# Reshaping a nanobody against a bacterial DUF370 protein

This site on a bacterial DUF370 domain-containing protein poses a mixed chemical problem. Its strands and helices present oily side chains that a binder can cover, but among them lie polar backbone groups and charges, which are costly to bury without a partner.

The target sequence: MYLHLGQDTVVRTGDVVGIFDLENSSVSKITKEFLAKSEKGGRVVNVSYELPKSFVICVEGQKSTVYITQISSTTLKKRAGFIDGISNV

The starting nanobody (VHH): QVQLVESGGGLVQAGGSLRLSCAASGFDVNNATFAWFRRAPGKEREFVAAIVWIVGLTFYTDSVKGRFTISRDHAKNTVSLQMNSLRPEDTAVYYCAAARQGQGYRDDDDYDYWGQGTRVTVSA

Backbone model:
Amino acid sequence: MYLHLGQDTVVRTGDVVGIFDLENSSVSKITKEFLAKSEKGGRVVNVSYELPKSFVICVEGQKSTVYITQISSTTLKKRAGFIDGISNV
Amino acid sequence: QVQLVESGGGLVQAGGSLRLSCAASGFDVNNATFAWFRRAPGKEREFVAAIVWIVGLTFYTDSVKGRFTISRDHAKNTVSLQMNSLRPEDTAVYYCAAARQGQGYRDDDDYDYWGQGTRVTVSA
Repeated sequence: MYLHLGQDTVVRTGDVVGIFDLENSSVSKITKEFLAKSEKGGRVVNVSYELPKSFVICVEGQKSTVYITQISSTTLKKRAGFIDGISNV
Repeated sequence: QVQLVESGGGLVQAGGSLRLSCAASGFDVNNATFAWFRRAPGKEREFVAAIVWIVGLTFYTDSVKGRFTISRDHAKNTVSLQMNSLRPEDTAVYYCAAARQGQGYRDDDDYDYWGQGTRVTVSA
């Protein structure tokens, strides 16, 4: 099962570790530092250049990737079906 | 079978410290998000802190920022909550929770597995 993150970006739902909000005006310093460190390490994919609304952490094998997307965390969680296992494509 | 076992609760005076531990077994922790929630007498259960296991990203509710630290121990499959500068309003039953598919954050509905809870009492 796949999760569409916008544009041409699709990930396996089984690889998704977490879906997190970026719209909160109080995004923590810890979160900002994590994203900056991830970008410096070459592990960030900017799905679009519009104002980001969420980030998604995926793991495949031992590699983690952070996807920054304009789609809200609430919408992505519904699409992934994490709430009850039903896909909301 | 999945088990979450909390320990480390007790009675402490205001300004004191406690360290809670949560031992996880029966599932692969790598894709999990772990959290601590608490329920004070007469109140709804509320989010305290969370950690995304594989990457170590942490989240805290505002009232505990700077006082509480959530951490993980890869060797023991444990999550800990170091609670410093404790206040009487921190008095609650503290619950460890886990979401295996990593969507968990602040909502208790995001979490699949729960421990039995450990009581923390902070006297004035």

Residues are numbered sequentially along each chain, not by an antibody scheme. At the start, the binder's CDR2 loop lies against target Val17, Phe20, Phe34, Phe55, Ile57 and Val59, and framework Tyr60 rests on target Ile30. CDR3 touches target Phe82 and hydrogen-bonds, backbone to backbone, with target Val17 and Gly18.

All structures and binding effects described here are predicted by a model, and none is measured in a laboratory. Each round mutates the running best and is compared with it, and mutations carry forward only when the design ranks higher.

## Round 1: L57I

L57I in CDR2 ranks far lower. Binder Leu57 sits against target Phe34 and Phe55, whereas the isoleucine variant cannot be placed reliably on the target. Moving the branch closer to the backbone may spoil the fit against these rings, though there is no dependable structure to check.

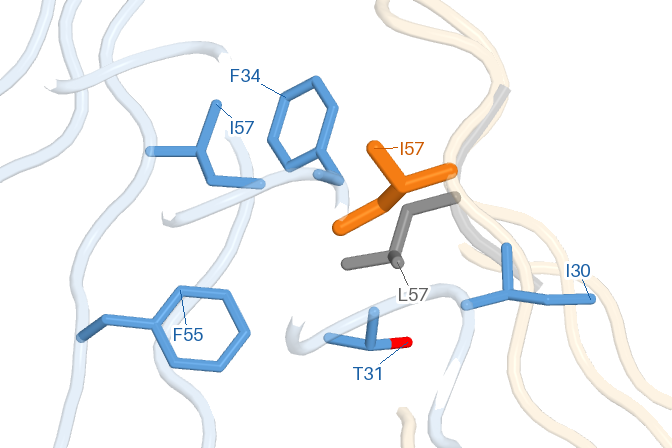
L57I near target Phe34, Phe55 and Ile57, with the old side chain gray, the new one orange and target residues blue. In every panel, a dashed line is a polar contact in that particular model; the text counts only contacts that most of the models share.

## Round 2: N31R

With N31R in CDR1, predicted affinity rises, and the mutation is kept. Binder Asn31 only grazes target Gly14 and Val17, while arginine hydrogen-bonds to the Gly14 backbone and forms a salt bridge with target Asp15. Its longer reach probably helps. Elsewhere, binder Gln101 gains a hydrogen bond to the backbone of target Val16, and binder Tyr105 settles against target Phe20.

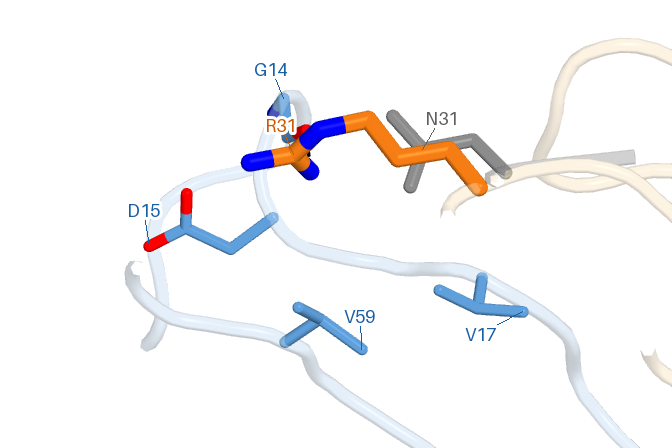
N31R with target Gly14, Asp15, Val17 and Val59.

## Round 3: I54L/T58L

The CDR2 pair I54L/T58L brings a predicted loss. Binder Leu54 touches target Val59 just as isoleucine does, Leu58 firms up a faint contact with target Ile30, and binder Leu57 now reaches target Phe20. This added packing leaves the loss unexplained.

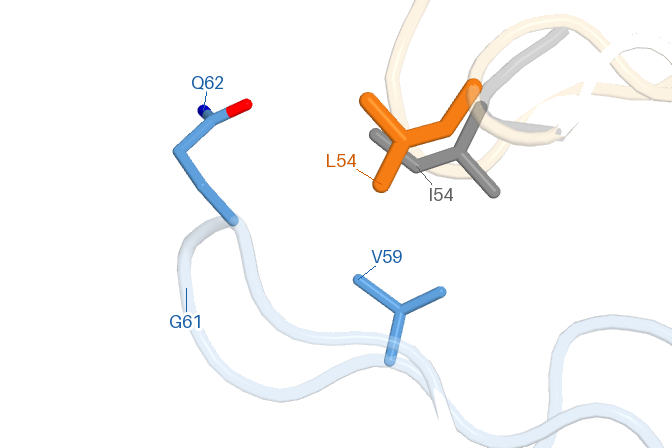
I54L beside target Val59, Gly61 and Gln62.

## Round 4: R31K/D109N

R31K/D109N leaves the ranking about level, so the running best keeps Arg31. Lysine retains the hydrogen bond to target Gly14 and trades the salt bridge for contact with target Val17. Binder position 109, in CDR3, has no stable partner in either form. The salt bridge therefore looks replaceable.

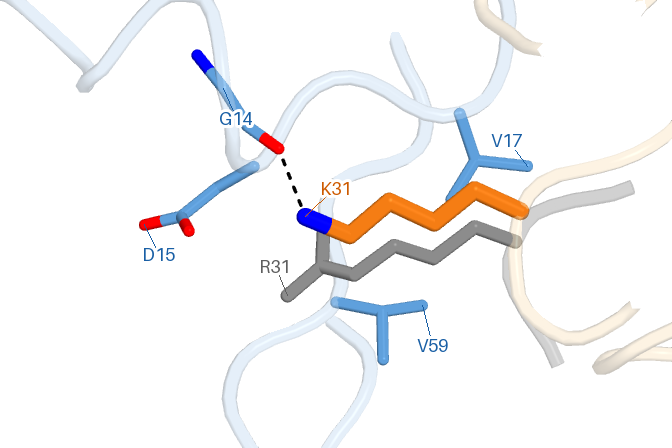
R31K with target Gly14, Asp15 and Val17.

## Round 5: R31S

Predicted affinity falls with R31S. Serine merely brushes target Val17, losing both the hydrogen bond to target Gly14 and the salt bridge. Being polar seems insufficient here: the side chain probably also needs length.

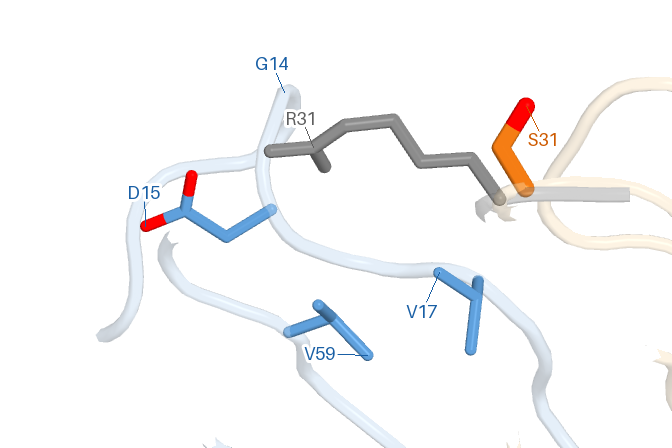
R31S near target Gly14, Asp15 and Val17.

## Round 6: G102E/Y105W

G102E/Y105W in CDR3 produces a large predicted loss. In the running best, Gly102 pairs with the backbone of target Val17 and Tyr105 leans on target Phe20, but the mutant yields no trustworthy binding arrangement. Glutamate may crowd the target strand, or tryptophan may be too bulky. This round cannot separate the two.

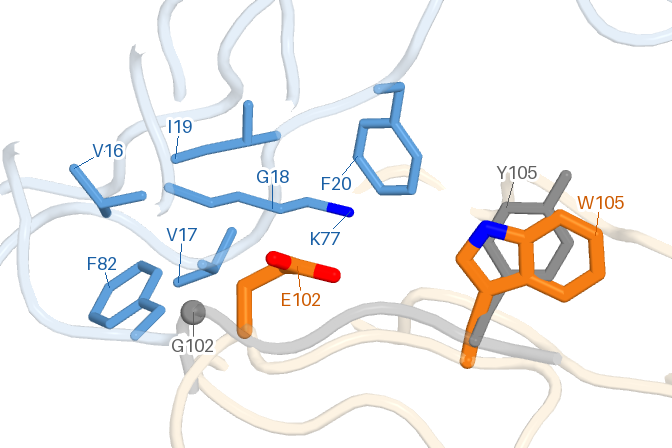
G102E/Y105W along target Val16 to Phe20.

## Round 7: V55I/Q101G

V55I/Q101G ranks lower. In CDR2, Ile55 keeps valine's contacts with target Phe34 and Ile57. In CDR3, Gly101 gives up glutamine's hydrogen bonds to the backbone of target Thr13 and Val16. The binder shifts: its Arg31 meets target Val17 but loses the salt bridge, and its Tyr60 leaves target Ile30. Either mutation could cause this movement.

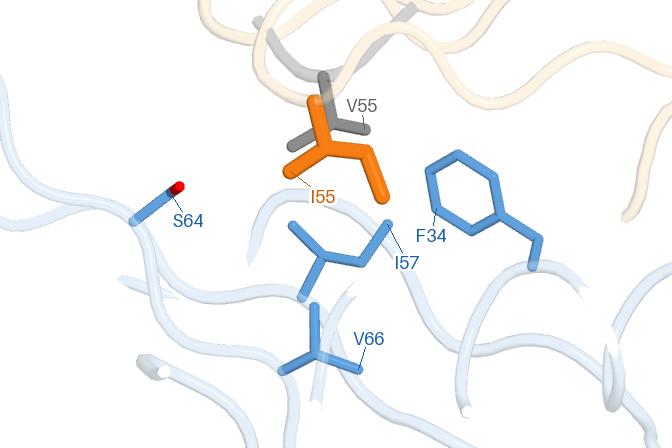
V55I among target Phe34, Ile57, Ser64 and Val66.

## Round 8: Q101R

Q101R makes little difference to predicted affinity and is not kept. Arginine only skims target Val17, without glutamine's hydrogen bonds. Binder Gly102 also loses its bond to Val17, while binder Arg31 gains contact there. The Gln101 bonds thus appear dispensable, so their absence alone is a poor explanation for round 7.

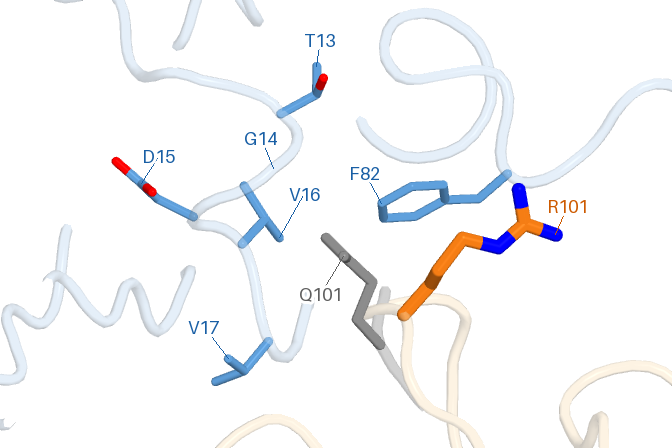
Q101R near target Thr13, Val16 and Val17.

## Round 9: R31K/D107L

R31K/D107L ranks higher and becomes the running best. Binder Lys31 keeps the hydrogen bond to target Gly14 and, in place of the salt bridge, lies against target Val17 and Val59. CDR3 position 107 has no lasting target contact before or after. Since R31K brings no predicted gain when paired with D109N, D107L may help indirectly, through loop shape or charge, but neither mutation is tested alone.

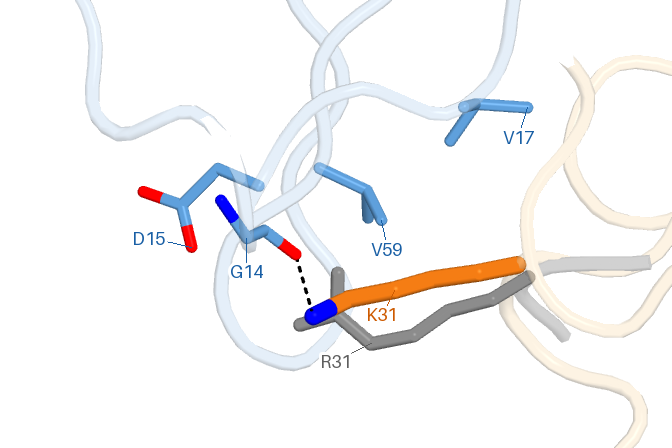
R31K beside target Gly14, Val17 and Val59.

## Round 10: Q103T

Predicted affinity holds about steady with Q103T in CDR3, so glutamine stays. Both residues touch target Phe82 and hydrogen-bond through their backbone to target Lys77. Threonine adds packing against Lys77 and a backbone pairing with target Ile19, showing that extra contacts need not lift the ranking.

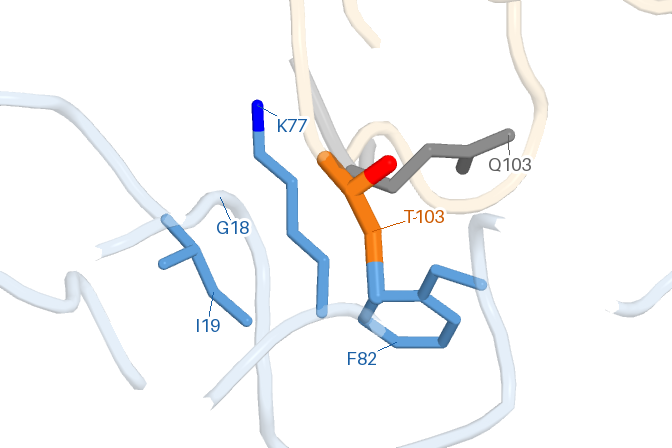
Q103T with target Ile19, Lys77 and Phe82.

## Round 11: N30R/K31R

The CDR1 pair N30R/K31R ranks lower. Binder Arg30 preserves asparagine's hydrogen bond to the backbone of target Gly61. Arg31 bonds to the backbone of target Gly14 and Val59 but lacks lysine's packing. That loss, or crowding between adjacent arginines, may be responsible.

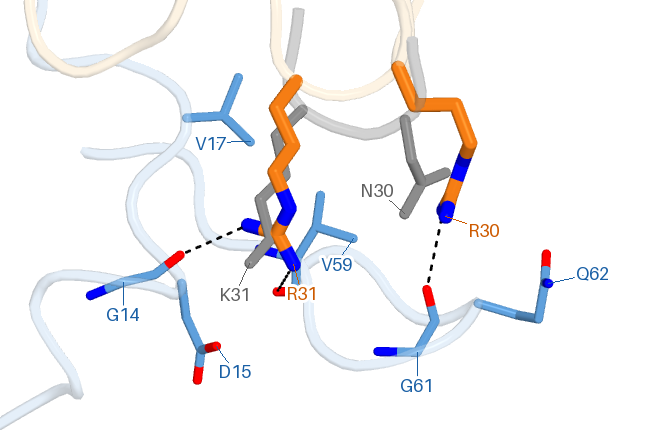
N30R/K31R near target Gly14, Val59 and Gly61.

## Round 12: T33F

T33F in CDR1 gives a predicted loss. Threonine hardly reaches target Val17, whereas phenylalanine presses against target Val17, Gly18 and Phe20. The contacts alone do not explain the result, although a large, rigid ring may overfill the space.

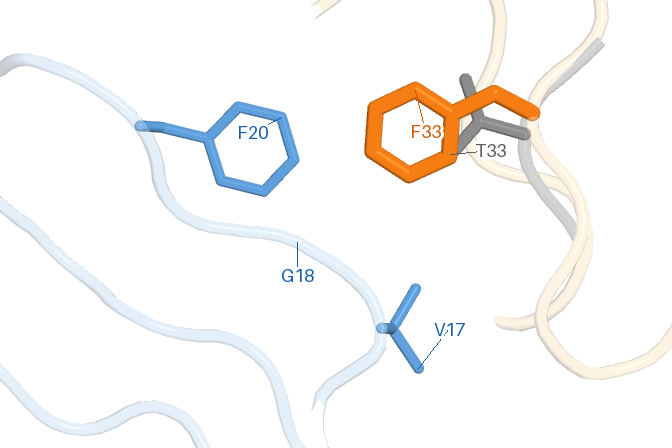
T33F against target Val17, Gly18 and Phe20.

## Round 13: G104A

With G104A in CDR3, predicted affinity falls. Glycine lightly touches target Ile19 and Lys77, and alanine holds no consistent contact. With so little contact at stake, the cause may be conformational, as glycine permits backbone angles that alanine disfavors.

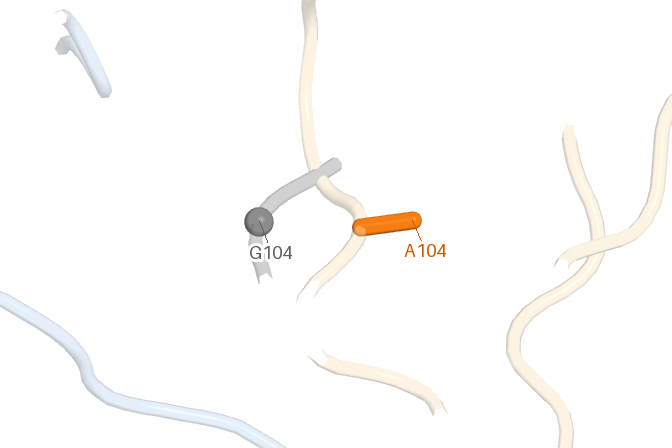
G104A, with the old binder overlaid on the new pose and no target residue near enough to draw.

## Round 14: T33I

T33I gives a predicted gain and joins the running best. In place of threonine's glancing contact with target Val17, isoleucine rests on target Phe20. Taken with T33F, this suggests a space that suits a medium-sized hydrophobic side chain better than a small polar one or an aromatic ring.

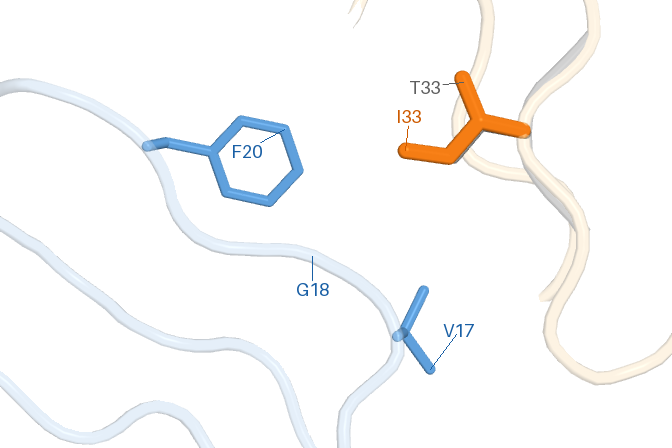
T33I against target Val17, Gly18 and Phe20.

## Round 15: K31R/Q103T

K31R/Q103T ranks about the same and is set aside. Binder Arg31 keeps the bond to target Gly14 and regains the salt bridge with target Asp15, at the expense of lysine's packing. Gln103 is only loosely engaged in this running best, while Thr103 bonds through its backbone to target Lys77 and contacts target Phe82. As in round 4, salt bridge and packing may be a roughly even trade.

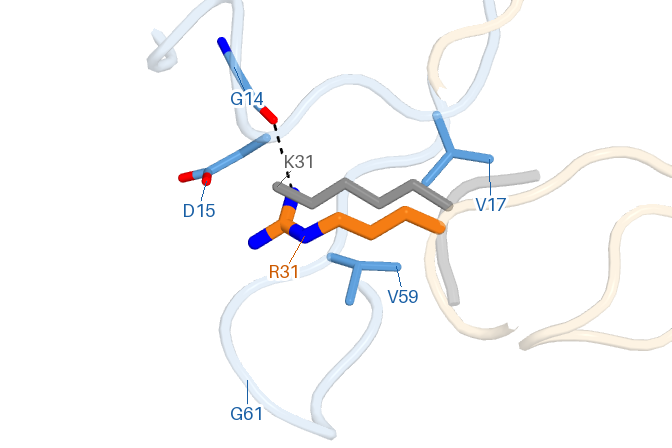
K31R with target Gly14, Asp15, Val17 and Val59.

## Round 16: K31Y/T58W

Predicted affinity falls sharply with K31Y/T58W. Binder Tyr31 lies against target Asp15 and Val59 without bonding to Gly14. Trp58 makes fuller contact with target Ile30, which binder Tyr60 no longer touches. Binder Gln101 switches from the backbone of target Thr13 and Val16 to Gly14, and binder Ile54 meets target Ser64. The new rings may displace better interactions, though their shares of the loss are unknown.

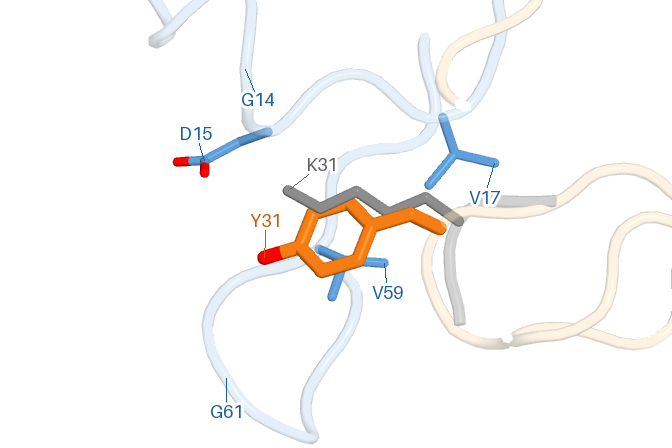
K31Y near target Gly14, Asp15 and Val59.

## Round 17: R100V/Q103M

The CDR3 pair R100V/Q103M ranks higher, and both mutations carry forward. Binder position 100 has no persistent target contact either way. Met103 replaces glutamine's faint contacts with a backbone pairing to target Ile19 and packing on target Lys77, whose hydrocarbon stem can suit methionine. Binder Ile33 takes over contact with target Val17 from Lys31, and Gln101 loses its bonds to target Thr13 and Val16.

Thr103 makes similar contacts in round 10 without a predicted gain, so the backbone pairing is unlikely to be the whole reason. Methionine's shape, an indirect effect of Val100, or both may matter.

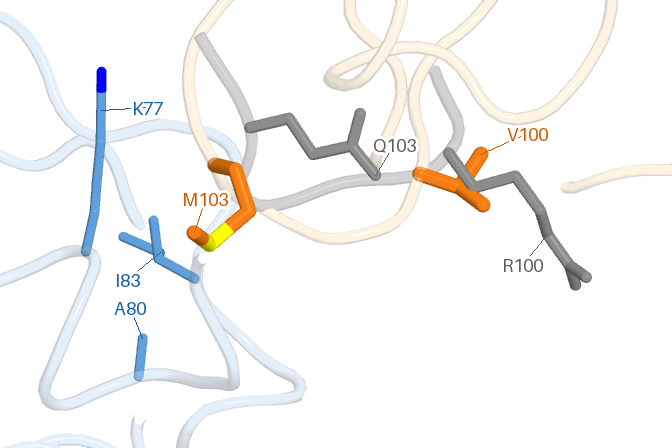
R100V/Q103M with target Lys77, Ala80 and Ile83.

## Round 18: G102N

G102N ranks lower. Glycine lightly contacts target Val16 through Ile19, while asparagine grazes only Val17 and Gly18. Binder Met103 moves off target Lys77 and onto target Val16 and Ile19. A side chain at 102 may disturb how CDR3 follows the strand, which would also fit round 6.

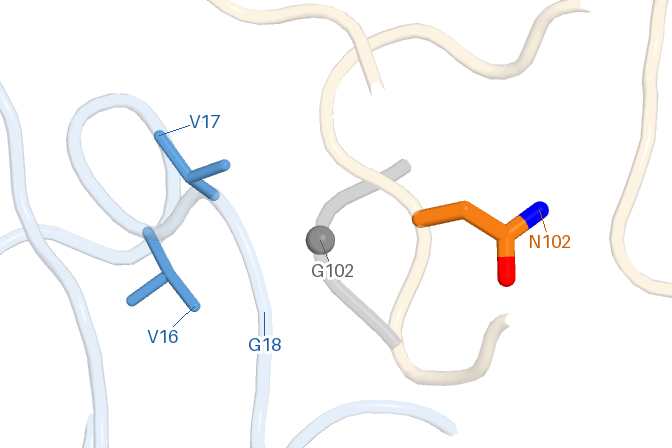
G102N beside target Val16, Val17 and Gly18.

## Round 19: V55K

V55K in CDR2 brings a large predicted loss. Valine rests on target Phe34. Lysine keeps that contact, reaches target Ile57 and Ser64, and hydrogen-bonds to the serine. Placing a charge in these oily surroundings probably costs more in lost hydration than the bond repays.

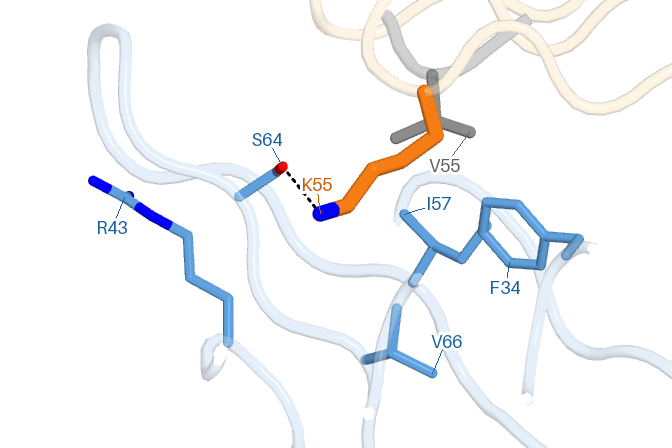
V55K among target Phe34, Arg43, Ile57 and Ser64.

## The resulting design

The overall best is the design from round 17. It carries N31K/T33I/R100V/Q103M/D107L, ranks far higher than the start, and has a confidently predicted interface.

Its sequence: QVQLVESGGGLVQAGGSLRLSCAASGFDVNKAIFAWFRRAPGKEREFVAAIVWIVGLTFYTDSVKGRFTISRDHAKNTVSLQMNSLRPEDTAVYYCAAAVQGMGYRLDDDYDYWGQGTRVTVSA

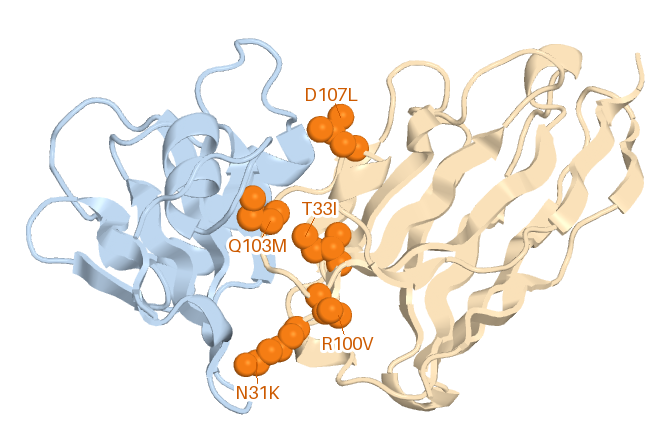
The whole final complex, with the target pale blue, the binder pale orange and side chains that differ from the start as orange spheres.

## What this target wants from a binder

The predictions favor a hydrophobic core built around CDR2. Binder Val52 and Phe59, joined by Ile33 and Tyr105, gather on target Phe20. Binder Val55 and Leu57 cover target Phe34, with Leu57 also reaching target Phe55. Binder Ile54 meets target Val59, and binder Tyr60 meets target Ile30. Shape matters as well as oiliness: leucine is favored over isoleucine at 57, and isoleucine over threonine or phenylalanine at 33.

Around that core, the predictions favor a long, basic side chain at binder position 31 that can hydrogen-bond to the backbone of target Gly14, with or without a salt bridge. In CDR3, they favor glycines at 102 and 104, flanking a Met103 that pairs with target Ile19 and leans on target Lys77. Met103 is supported only together with Val100, and Leu107 only together with Lys31.

They disfavor lysine at binder position 55, short side chains at 31 and replacement of either glycine. Both designs that enlarge position 58 also rank lower, though each carries a second mutation. Several variants add contacts and still rank lower, so judge a new contact by its fit and by what it displaces.